Target, the 16S rRNA (guanine(966)-N(2))-methyltransferase RsmD from Calditrichota: MFDTMRIISGNYKGRKLISGKDQRIRPTTDRVKEVIFNVLDDFPLNKFVVDIFSGSGSLGLEALSRGARGVIFVEKARSSISVLEYNIGALNISEEQYSIVQSDAIQFVSQAVTPFDLVFMDPPFVYPQLQNLIDKAFSGTFVHERSLIVVEHEKTNPINAESSLYTIIKQKKIGRSLISFIMKRENHE

Starting design, a 65-residue minibinder: SVDTSKWTEDEKFQYSKLASKLNAHEAKASSNASAGRGSEEDRAAVRSARSKLERHLRKVRRRIQ

Co-folded model of the target and the binder:
Amino acid sequence: MFDTMRIISGNYKGRKLISGKDQRIRPTTDRVKEVIFNVLDDFPLNKFVVDIFSGSGSLGLEALSRGARGVIFVEKARSSISVLEYNIGALNISEEQYSIVQSDAIQFVSQAVTPFDLVFMDPPFVYPQLQNLIDKAFSGTFVHERSLIVVEHEKTNPINAESSLYTIIKQKKIGRSLISFIMKRENHE
Amino acid sequence: SVDTSKWTEDEKFQYSKLASKLNAHEAKASSNASAGRGSEEDRAAVRSARSKLERHLRKVRRRIQ
């Protein structure tokens, strides 16, 4: 019971996902997923997605279930990658639809070669580099003008709302967590 | 570097997957080498990832000719 989560909607609706037991990894609850994907609505459809700090893959796999065209899962911890591989295998996800990249998050974002449409960032409880990661994500080619970054973070680890790089377009509160929806700021002359 | 203006979105995504894999392997190999822990396994992983990326580039170039 404690080791399972579910796909909420889409092609894999109701399918069970296992979660890791590594305390450094924040599990994504069904409640958090419901809030995120209610706000996203049909935005994931036909989009290219990156799931950063992917853990069990709950957010990225939900996006695939809802019609995302492909997902890159970025995860540093080998134990989390093993859980993710199990979940992908259990869903029989086509190899063309995903890749698993074992990488540091800032490194991955800094080396992006083409932009992505939808990005999930669900960092571990004590990730002090969150603001730096967000700044890096919006300062290069990682995202484009219509891209959306969704960040789950603690109220005590706020995101700078006064950036020239991006705008927080929506924020939801769930217990101690915030879910911030962030887009690239348009430049004006 | 690589001009993708005539590529399909699927070709761009495949390129991103393969390039990200190569970058991750290169970073690991470089870190290990700097720490005196360089290995043939690291170098082979880099070569394999680079070969897959180059194969994709050749496939796309043939399609757009």
């Amino acid at each position: 019971m404690f080791d399972t989560m579910r796909i909420i909607s889409g092609n894999y609706k109701g399918r069970k996902l296992i979660s890791g037991k590594d305390q450094r990894i924040r599990p994504t609850t069904d409640r958090v997923k419901e809030v995120i994907f209610n706000v996203l609505d049909d935005f994931p459809l036909n989009k290219f997605v990156v799931d950063i700090f992917s853990g069990s893959g709950s957010l990225g796999l939900e996006a695939l279930s809802r019609g995302a065209r492909g997902v890159i899962f970025v995860e540093k911890a080998r134990s989390s990658i093993s859980v993710l591989e199990y979940n992908i295998g259990a869903l029989n996800i086509s190899e063309e639809q995903y890749s698993i990249v074992q990488s540091d998050a800032i490194q991955f974002v800094s080396q992006a070669v083409t932009p992505f449409d939808l990005v999930f960032m669900d960092p571990p409880f004590v990730y002090p580099q969150l603001q730096n990661l967000i700044d890096k994500a919006f300062s290069g080619t990682f995202v484009h003008e219509r891209s959306l970054i969704v960040v789950e973070h603690e109220k005590t680890n706020p995101i700078n709302a006064e950036s020239s790089l991006y705008t927080i377009i929506k924020q939801k509160k769930i217990g101690r967590s915030l879910i911030s929806f962030i887009m690239k700021r348009e430049n004006h002359e | 570097s690589v001009d993708t203006s005539k590529w399909t979105e699927d070709e761009k995504f495949q390129y991103s997957k393969l390039a990200s894999k190569l970058n991750a392997h290169e970073a690991k190999a470089s870190s290990n080498a700097s720490a005196g822990r360089g290995s043939e396994e690291d170098r082979a992983a880099v070569r394999s990832a680079r070969s897959k990326l180059e194969r994709h580039l050749r496939k796309v170039r043939r399609r757009i000719q």

The site spans target strand residues F48, G70 to I72 and Y98 to Q102, bordered by helical residues (E95 to Q97, Q107, F108, Q111) and loops (R69, V113, T114, F116). The binder meets it with its first helix, where all substitutions lie unless noted. Every structure and outcome here is computed, and none comes from an experiment.

## Variant 1: positions 16, 17 and 19

We begin with S16->A/K17->I/A19->V. Binder S16 hydrogen-bonds to target T114 and touches F116, K17 lies along target I72 and S99 and bonds to the E96 backbone, and A19 meets target V113. Per the model, the combination probably impairs recognition severely. No reliable pose emerges. Removing hydrogen-bonding side chains is a plausible cause, but the substitutions cannot be separated.

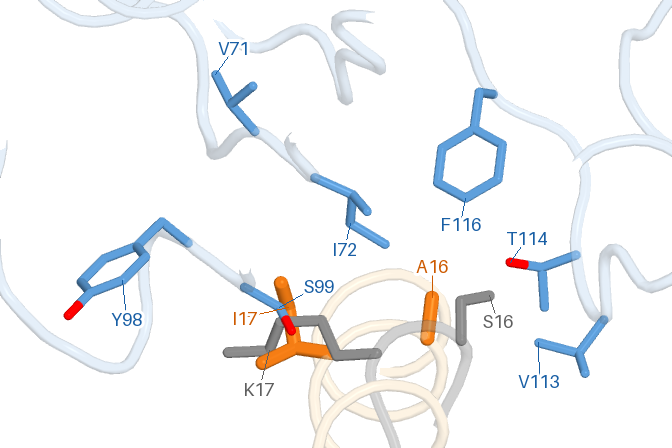
K17->I and S16->A near target I72, S99, T114 and F116, with old side chains gray, new ones orange and target residues blue. The close-ups each come from a single predicted structure, whose polar contacts are dashed; the text counts only contacts that most of the models share.

## Variant 2: position 23

N23->D replaces an amide that rests against target Q111. The variant is predicted to lower affinity sharply, and the model cannot place it with confidence. Since the shape hardly changes, the likely problem is the new charge or the lost hydrogen-bond donor.

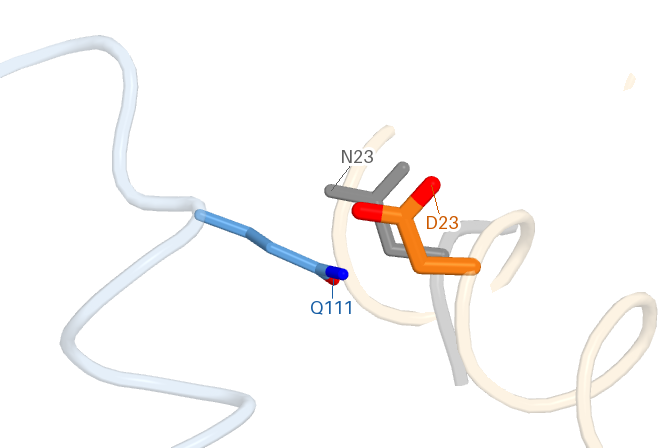
N23->D beside target Q111.

## Variant 3: position 13

F13->W enlarges a ring seated among target F48, G70, V71, I72 and F116. The computed verdict is beneficial. Tryptophan gives up F116 but reaches R69 and hydrogen-bonds to the target's E96 backbone. Its indole offers both a broad face and an NH donor, which may explain the gain. This becomes the best design so far.

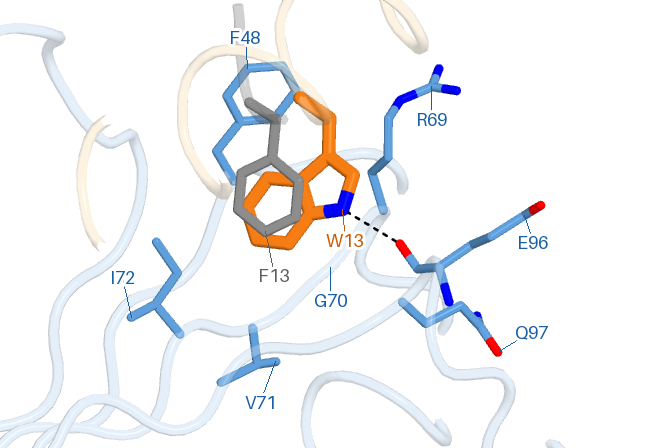
F13->W among target F48, R69, I72 and E96.

## Variant 4: positions 13, 14 and 48

W13->F/Q14->E/S48->A removes the indole bonded to target E96 and alters two binder residues without steady target contacts, S48 being in the second helix. With these present, the binder's hold is expected to loosen. F13 resumes its original contacts, while E14 and A48 stay unengaged. Undoing the tryptophan gain could account for the result, and W13 stays.

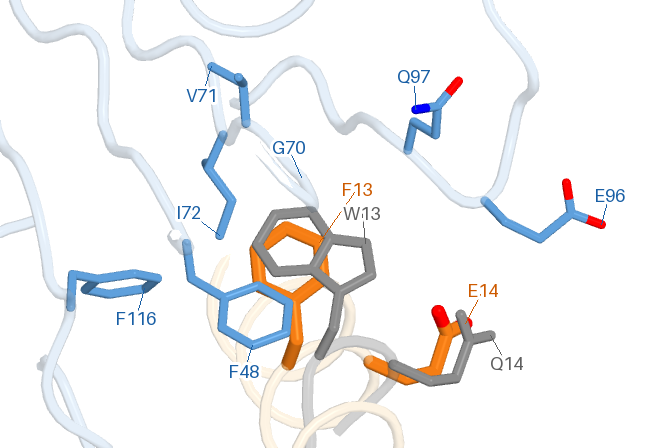
W13->F and Q14->E near target F48, I72, E96 and F116.

## Variant 5: position 9

E9->Y changes a glutamate that currently leans on target R69. The prediction is that the binder probably binds much less tightly. Y9 touches target F48 and hydrogen-bonds to D117, but binder K12 loses F48 and W13 loses R69. The new contacts may come at the expense of the neighbors' fit, and an acid near the target arginine is gone.

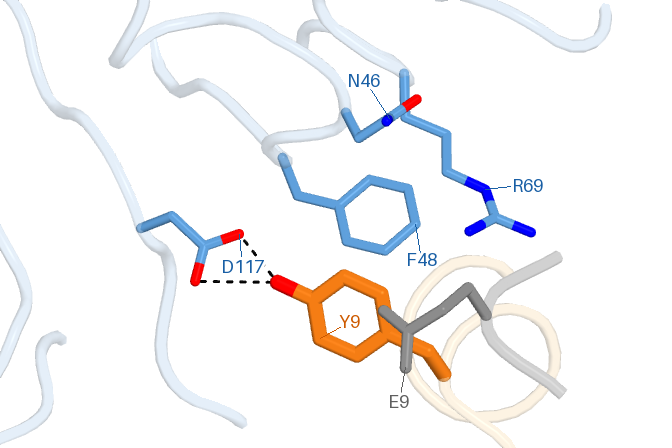
E9->Y near target F48, R69 and D117.

## Variant 6: positions 12, 21 and 27

Next comes K12->Q/K21->H/A27->R. Binder K12 touches target F48, K21 bonds to the target's I100 backbone, and A27 meets target Q107. Under these substitutions, modelled binding is worse. Q12 keeps F48, and R27 bonds to target S103 and touches Q111, but H21 only grazes S99 and I100. The lost backbone bond is one suspect, though it is not tested alone.

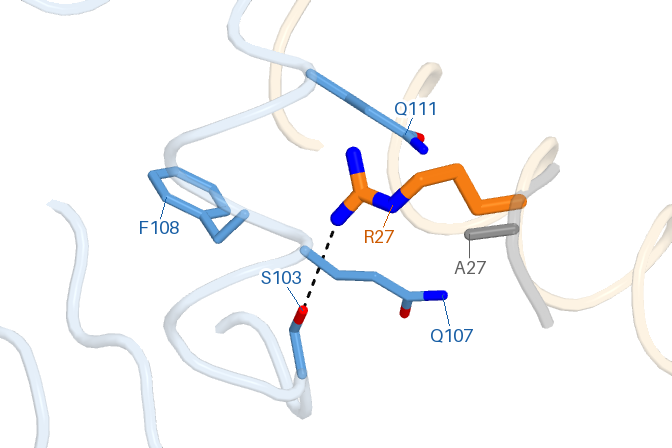
A27->R near target S103, Q107 and Q111.

## Variant 7: position 19

A19->M lengthens a side chain that now only brushes target V113. Per the model, this probably impairs recognition. Methionine does settle against V113, but binder E9 and W13 lose target R69, and K12 loses F48. The extra bulk may shift the helix enough to disturb contacts several turns away.

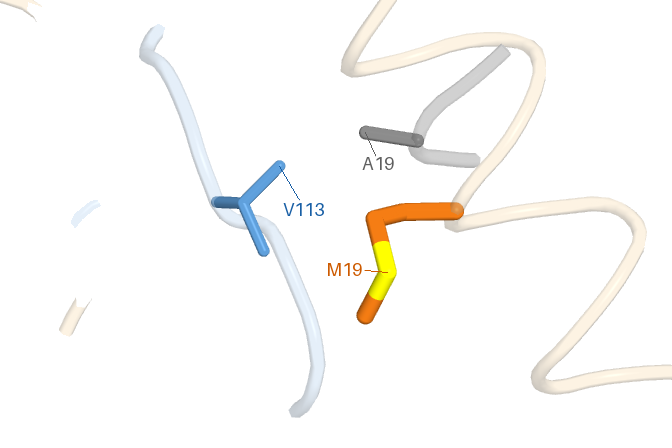
A19->M beside target V113.

## Variant 8: positions 7, 13 and 14

W7->F/W13->F/Q14->E again removes the indole bonded to target E96. Binder W7, in a loop, and Q14 have no steady target contacts. The variant is predicted to enhance affinity and becomes the best design so far.

F13 returns to target F116, while binder E9 moves to target F48, K12 to T114 and Y15 to V113. Neither F7 nor E14 engages the target, so the contacts do not explain the gain. Variant 4 shares F13 and E14, which points to F7, perhaps acting through the binder's own fold, although the two also differ at binder position 48.

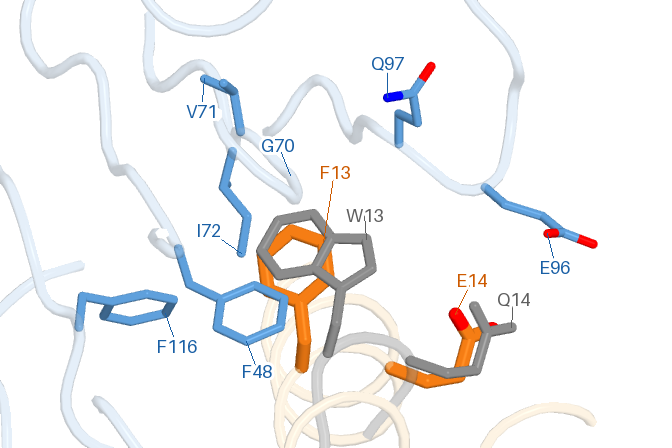
W13->F and Q14->E near target F48, V71, I72 and F116.

## Variant 9: positions 9, 15 and 17

In E9->F/Y15->F/K17->R, the outgoing glutamate touches target F48, the tyrosine covers target V113 and T114, and the lysine bonds to the target's E96 backbone. The computed verdict is strongly detrimental, with no dependable pose. Arginine preserves the charge at 17, but that does not secure this combination. The ring at 9 is suspect, given variant 5.

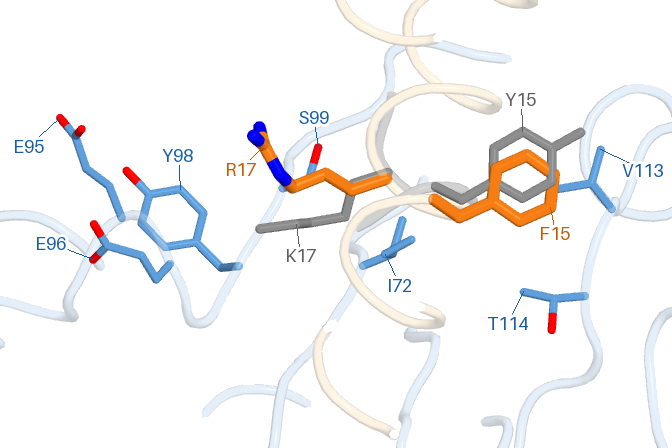
K17->R and Y15->F near target I72, E96, V113 and T114.

## Variant 10: position 12

K12->I swaps a lysine resting on target T114 for a branched hydrocarbon. With it, the binder's hold is expected to stay about the same. Isoleucine keeps the T114 contact, suggesting that the lysine's charge matters little here. New polar contacts elsewhere, including a salt bridge from binder E9 to target R69, bring no clear benefit, and K12 is retained.

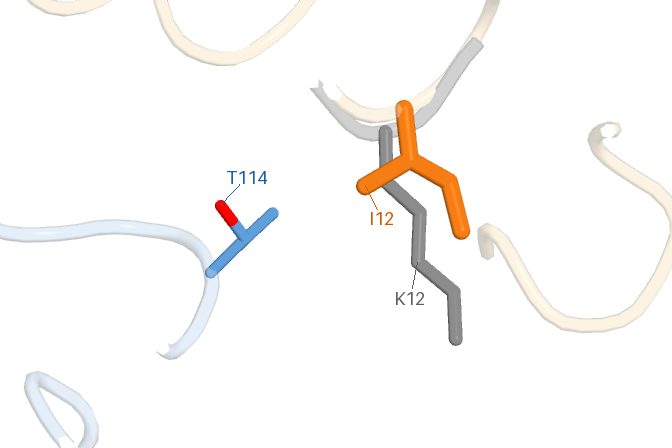
K12->I beside target T114.

## Variant 11: positions 10, 13 and 17

D10->V/F13->R/K17->V replaces the salt-bridge partner of target R69, the ring between target F48 and I72, and the lysine bonded to the target's E96 backbone. Probably, the model says, this leaves binding far weaker. It finds no convincing pose. Putting a charge into a nonpolar patch while removing polar anchors on either side offers several possible causes.

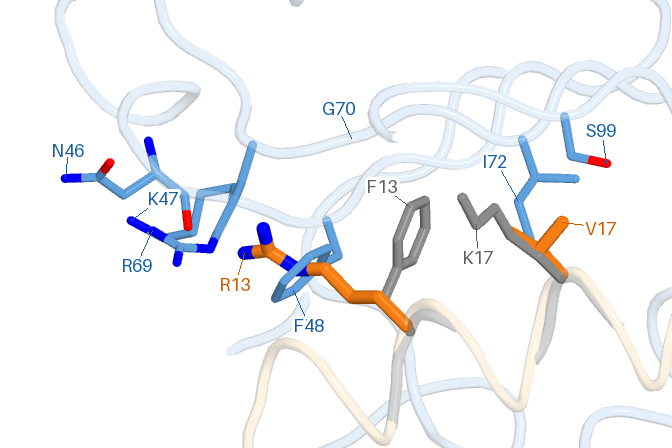
F13->R and K17->V, laid onto the earlier design's pose, near target F48, R69, I72 and S99.

## Variant 12: positions 20, 23 and 24

For S20->I/N23->L/A24->Y, binder S20 sits against target V101 and F108, N23 meets target Q111, and A24 skims target V101 and Q102. Under these substitutions, predicted binding is far worse, and the pose is unresolved. The added hydrophobic bulk may simply not fit where the helix runs close to the target.

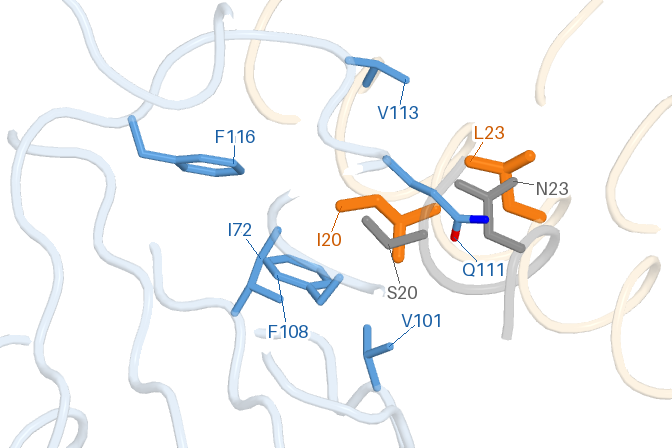
S20->I and N23->L near target V101, F108 and Q111.

## Variant 13: positions 13, 20 and 24

F13->W/S20->M/A24->R enlarges the ring beside target F48 and I72, along with two small residues facing target V101. Per the model, recognition is probably badly impaired, and no trustworthy pose results. Tryptophan helped in variant 3, so crowding at 20 or 24 is the likelier cause, though the background now differs.

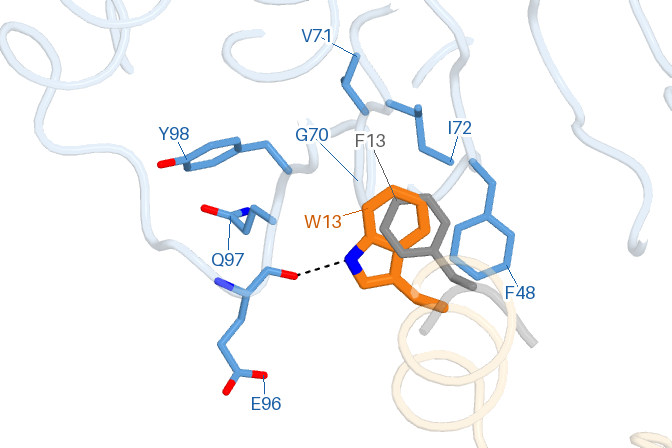
F13->W among target F48, G70, I72 and E96.

## Variant 14: positions 9, 19 and 21

E9->R/A19->G/K21->L alters the binder's contacts with target F48, V113 and the I100 backbone, respectively. The variant is predicted to lower affinity greatly. R9 keeps F48, forms a salt bridge with target D117 and bonds to the N46 backbone. However, G19 loses V113, L21 trades its bond for contact with V101, and binder K17 releases the E96 backbone. These losses, and glycine's tendency to destabilize helices, may outweigh the new bridge.

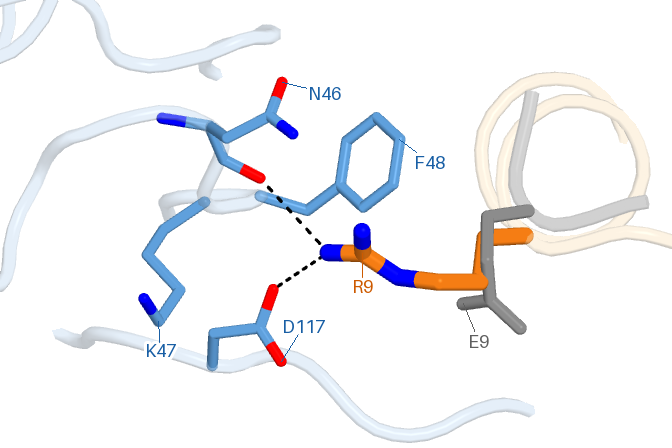
E9->R near target N46, F48 and D117.

## Variant 15: positions 9, 10 and 13

With E9->Q/D10->E/F13->I, we change the glutamate on target F48, the aspartate paired with target R69, and the ring spanning target F48 to F116. The computed verdict is heavily detrimental, and the binder finds no assured placement. The first two substitutions are conservative, so the lost aromatic face is a natural suspect, though an unproven one.

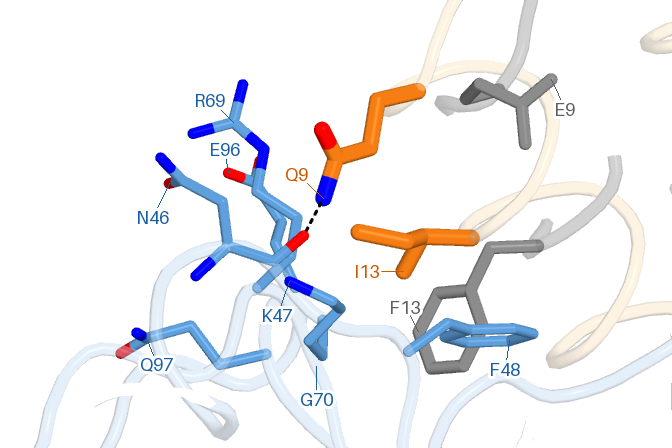
F13->I and E9->Q near target F48, R69 and G70.

## Variant 16: positions 10, 16 and 20

D10->S/S16->H/S20->A involves the salt bridge to target R69, the serine at target T114 and F116, and the serine at target V101 and F108. Given these changes, the binder's hold is expected to loosen greatly. S10 makes no steady contact, H16 keeps a bond to T114 but touches F48 instead of F116, and A20 exchanges V101 for I72. Binder F13 also leaves F116. Both the missing bridge and this reseating could contribute.

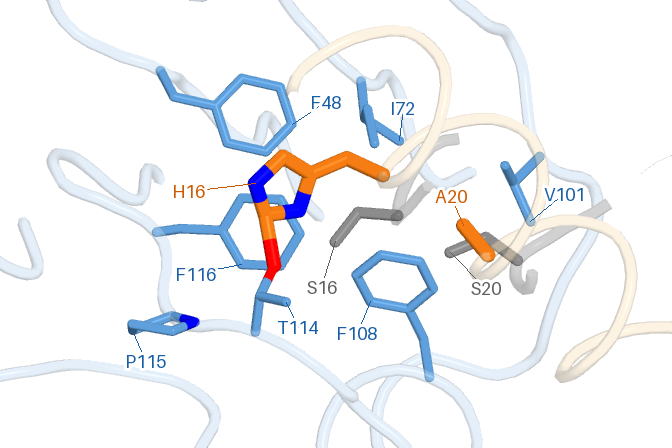
S16->H and S20->A near target F48, I72, F108 and T114.

## Variant 17: position 20

S20->V changes only the serine facing target V101 and F108. The model indicates that the binder probably binds far less tightly. Valine keeps F108 but exchanges V101 for I72, and binder F13 again loses target F116. Nonpolar surroundings evidently need not favor a nonpolar residue. Since alanine shows the same shift, serine's hydroxyl may matter as well as its size.

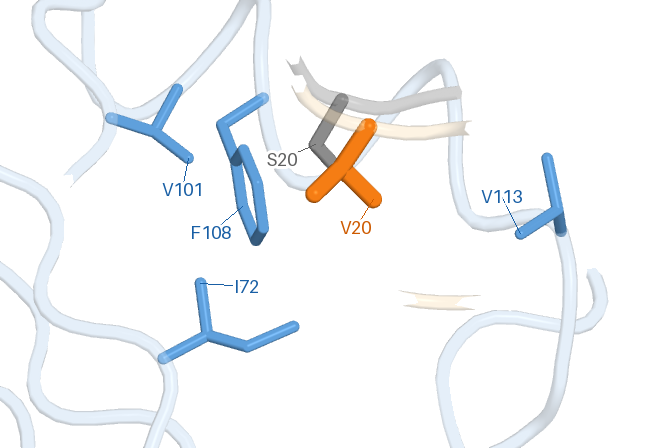
S20->V among target I72, V101 and F108.

## Variant 18: position 17

K17->E reverses the charge of a residue that lies along target I72 and S99 and bonds to the E96 backbone. Under this substitution, predicted binding is much worse. E17 hydrogen-bonds to S99 but loses I72 and E96, and binder K21 loses the target's I100 backbone. A carboxylate cannot donate to a backbone carbonyl, and nearby target E95 and E96 probably repel it.

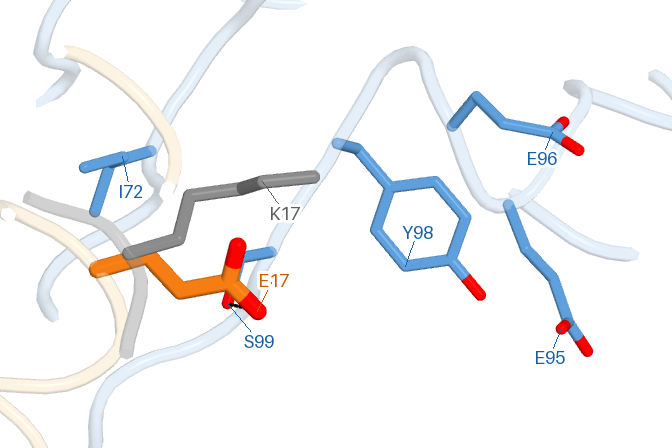
K17->E near target I72, E95, E96 and S99.

## What the target wants

The best design overall is variant 8, which differs from the start only by W7->F/Q14->E. It is predicted to bind far better than the start, with a confidently modelled interface.

Its sequence: SVDTSKFTEDEKFEYSKLASKLNAHEAKASSNASAGRGSEEDRAAVRSARSKLERHLRKVRRRIQ

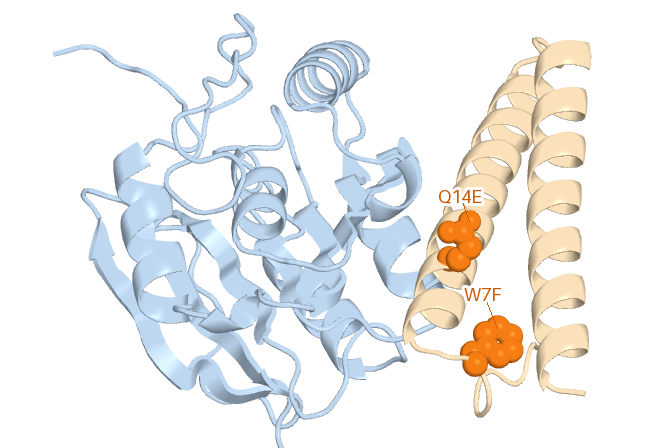
The whole final complex, with the target pale blue, the binder pale orange and side chains that differ from the start as orange spheres.

The predictions favor an aromatic residue at binder position 13, seated among target F48, G70, V71 and I72. Both phenylalanine and tryptophan serve, depending on the rest of the sequence. Around it they favor polar anchors: D10 pairing with target R69, S16 bonding to T114, and K17 and K21 reaching the backbone of E96 and I100. Of these, only K17 is tested alone.

The helix appears to need small side chains where it approaches closely, with alanine at 19 against target V113 and serine at 20 against V101 and F108. Glutamate is preferred at 9 and neutral asparagine at 23, while Y15 covers target V113 and T114. Position 12 accepts lysine or isoleucine. The retained F7 and E14 suggest that residues outside the contact surface also matter.

The predictions argue against acids at 17 or 23, tyrosine at 9, methionine at 19 and valine at 20. Several variants gain a hydrogen bond or salt bridge and still lose predicted affinity, so each new contact should be weighed against what the rest of the helix gives up.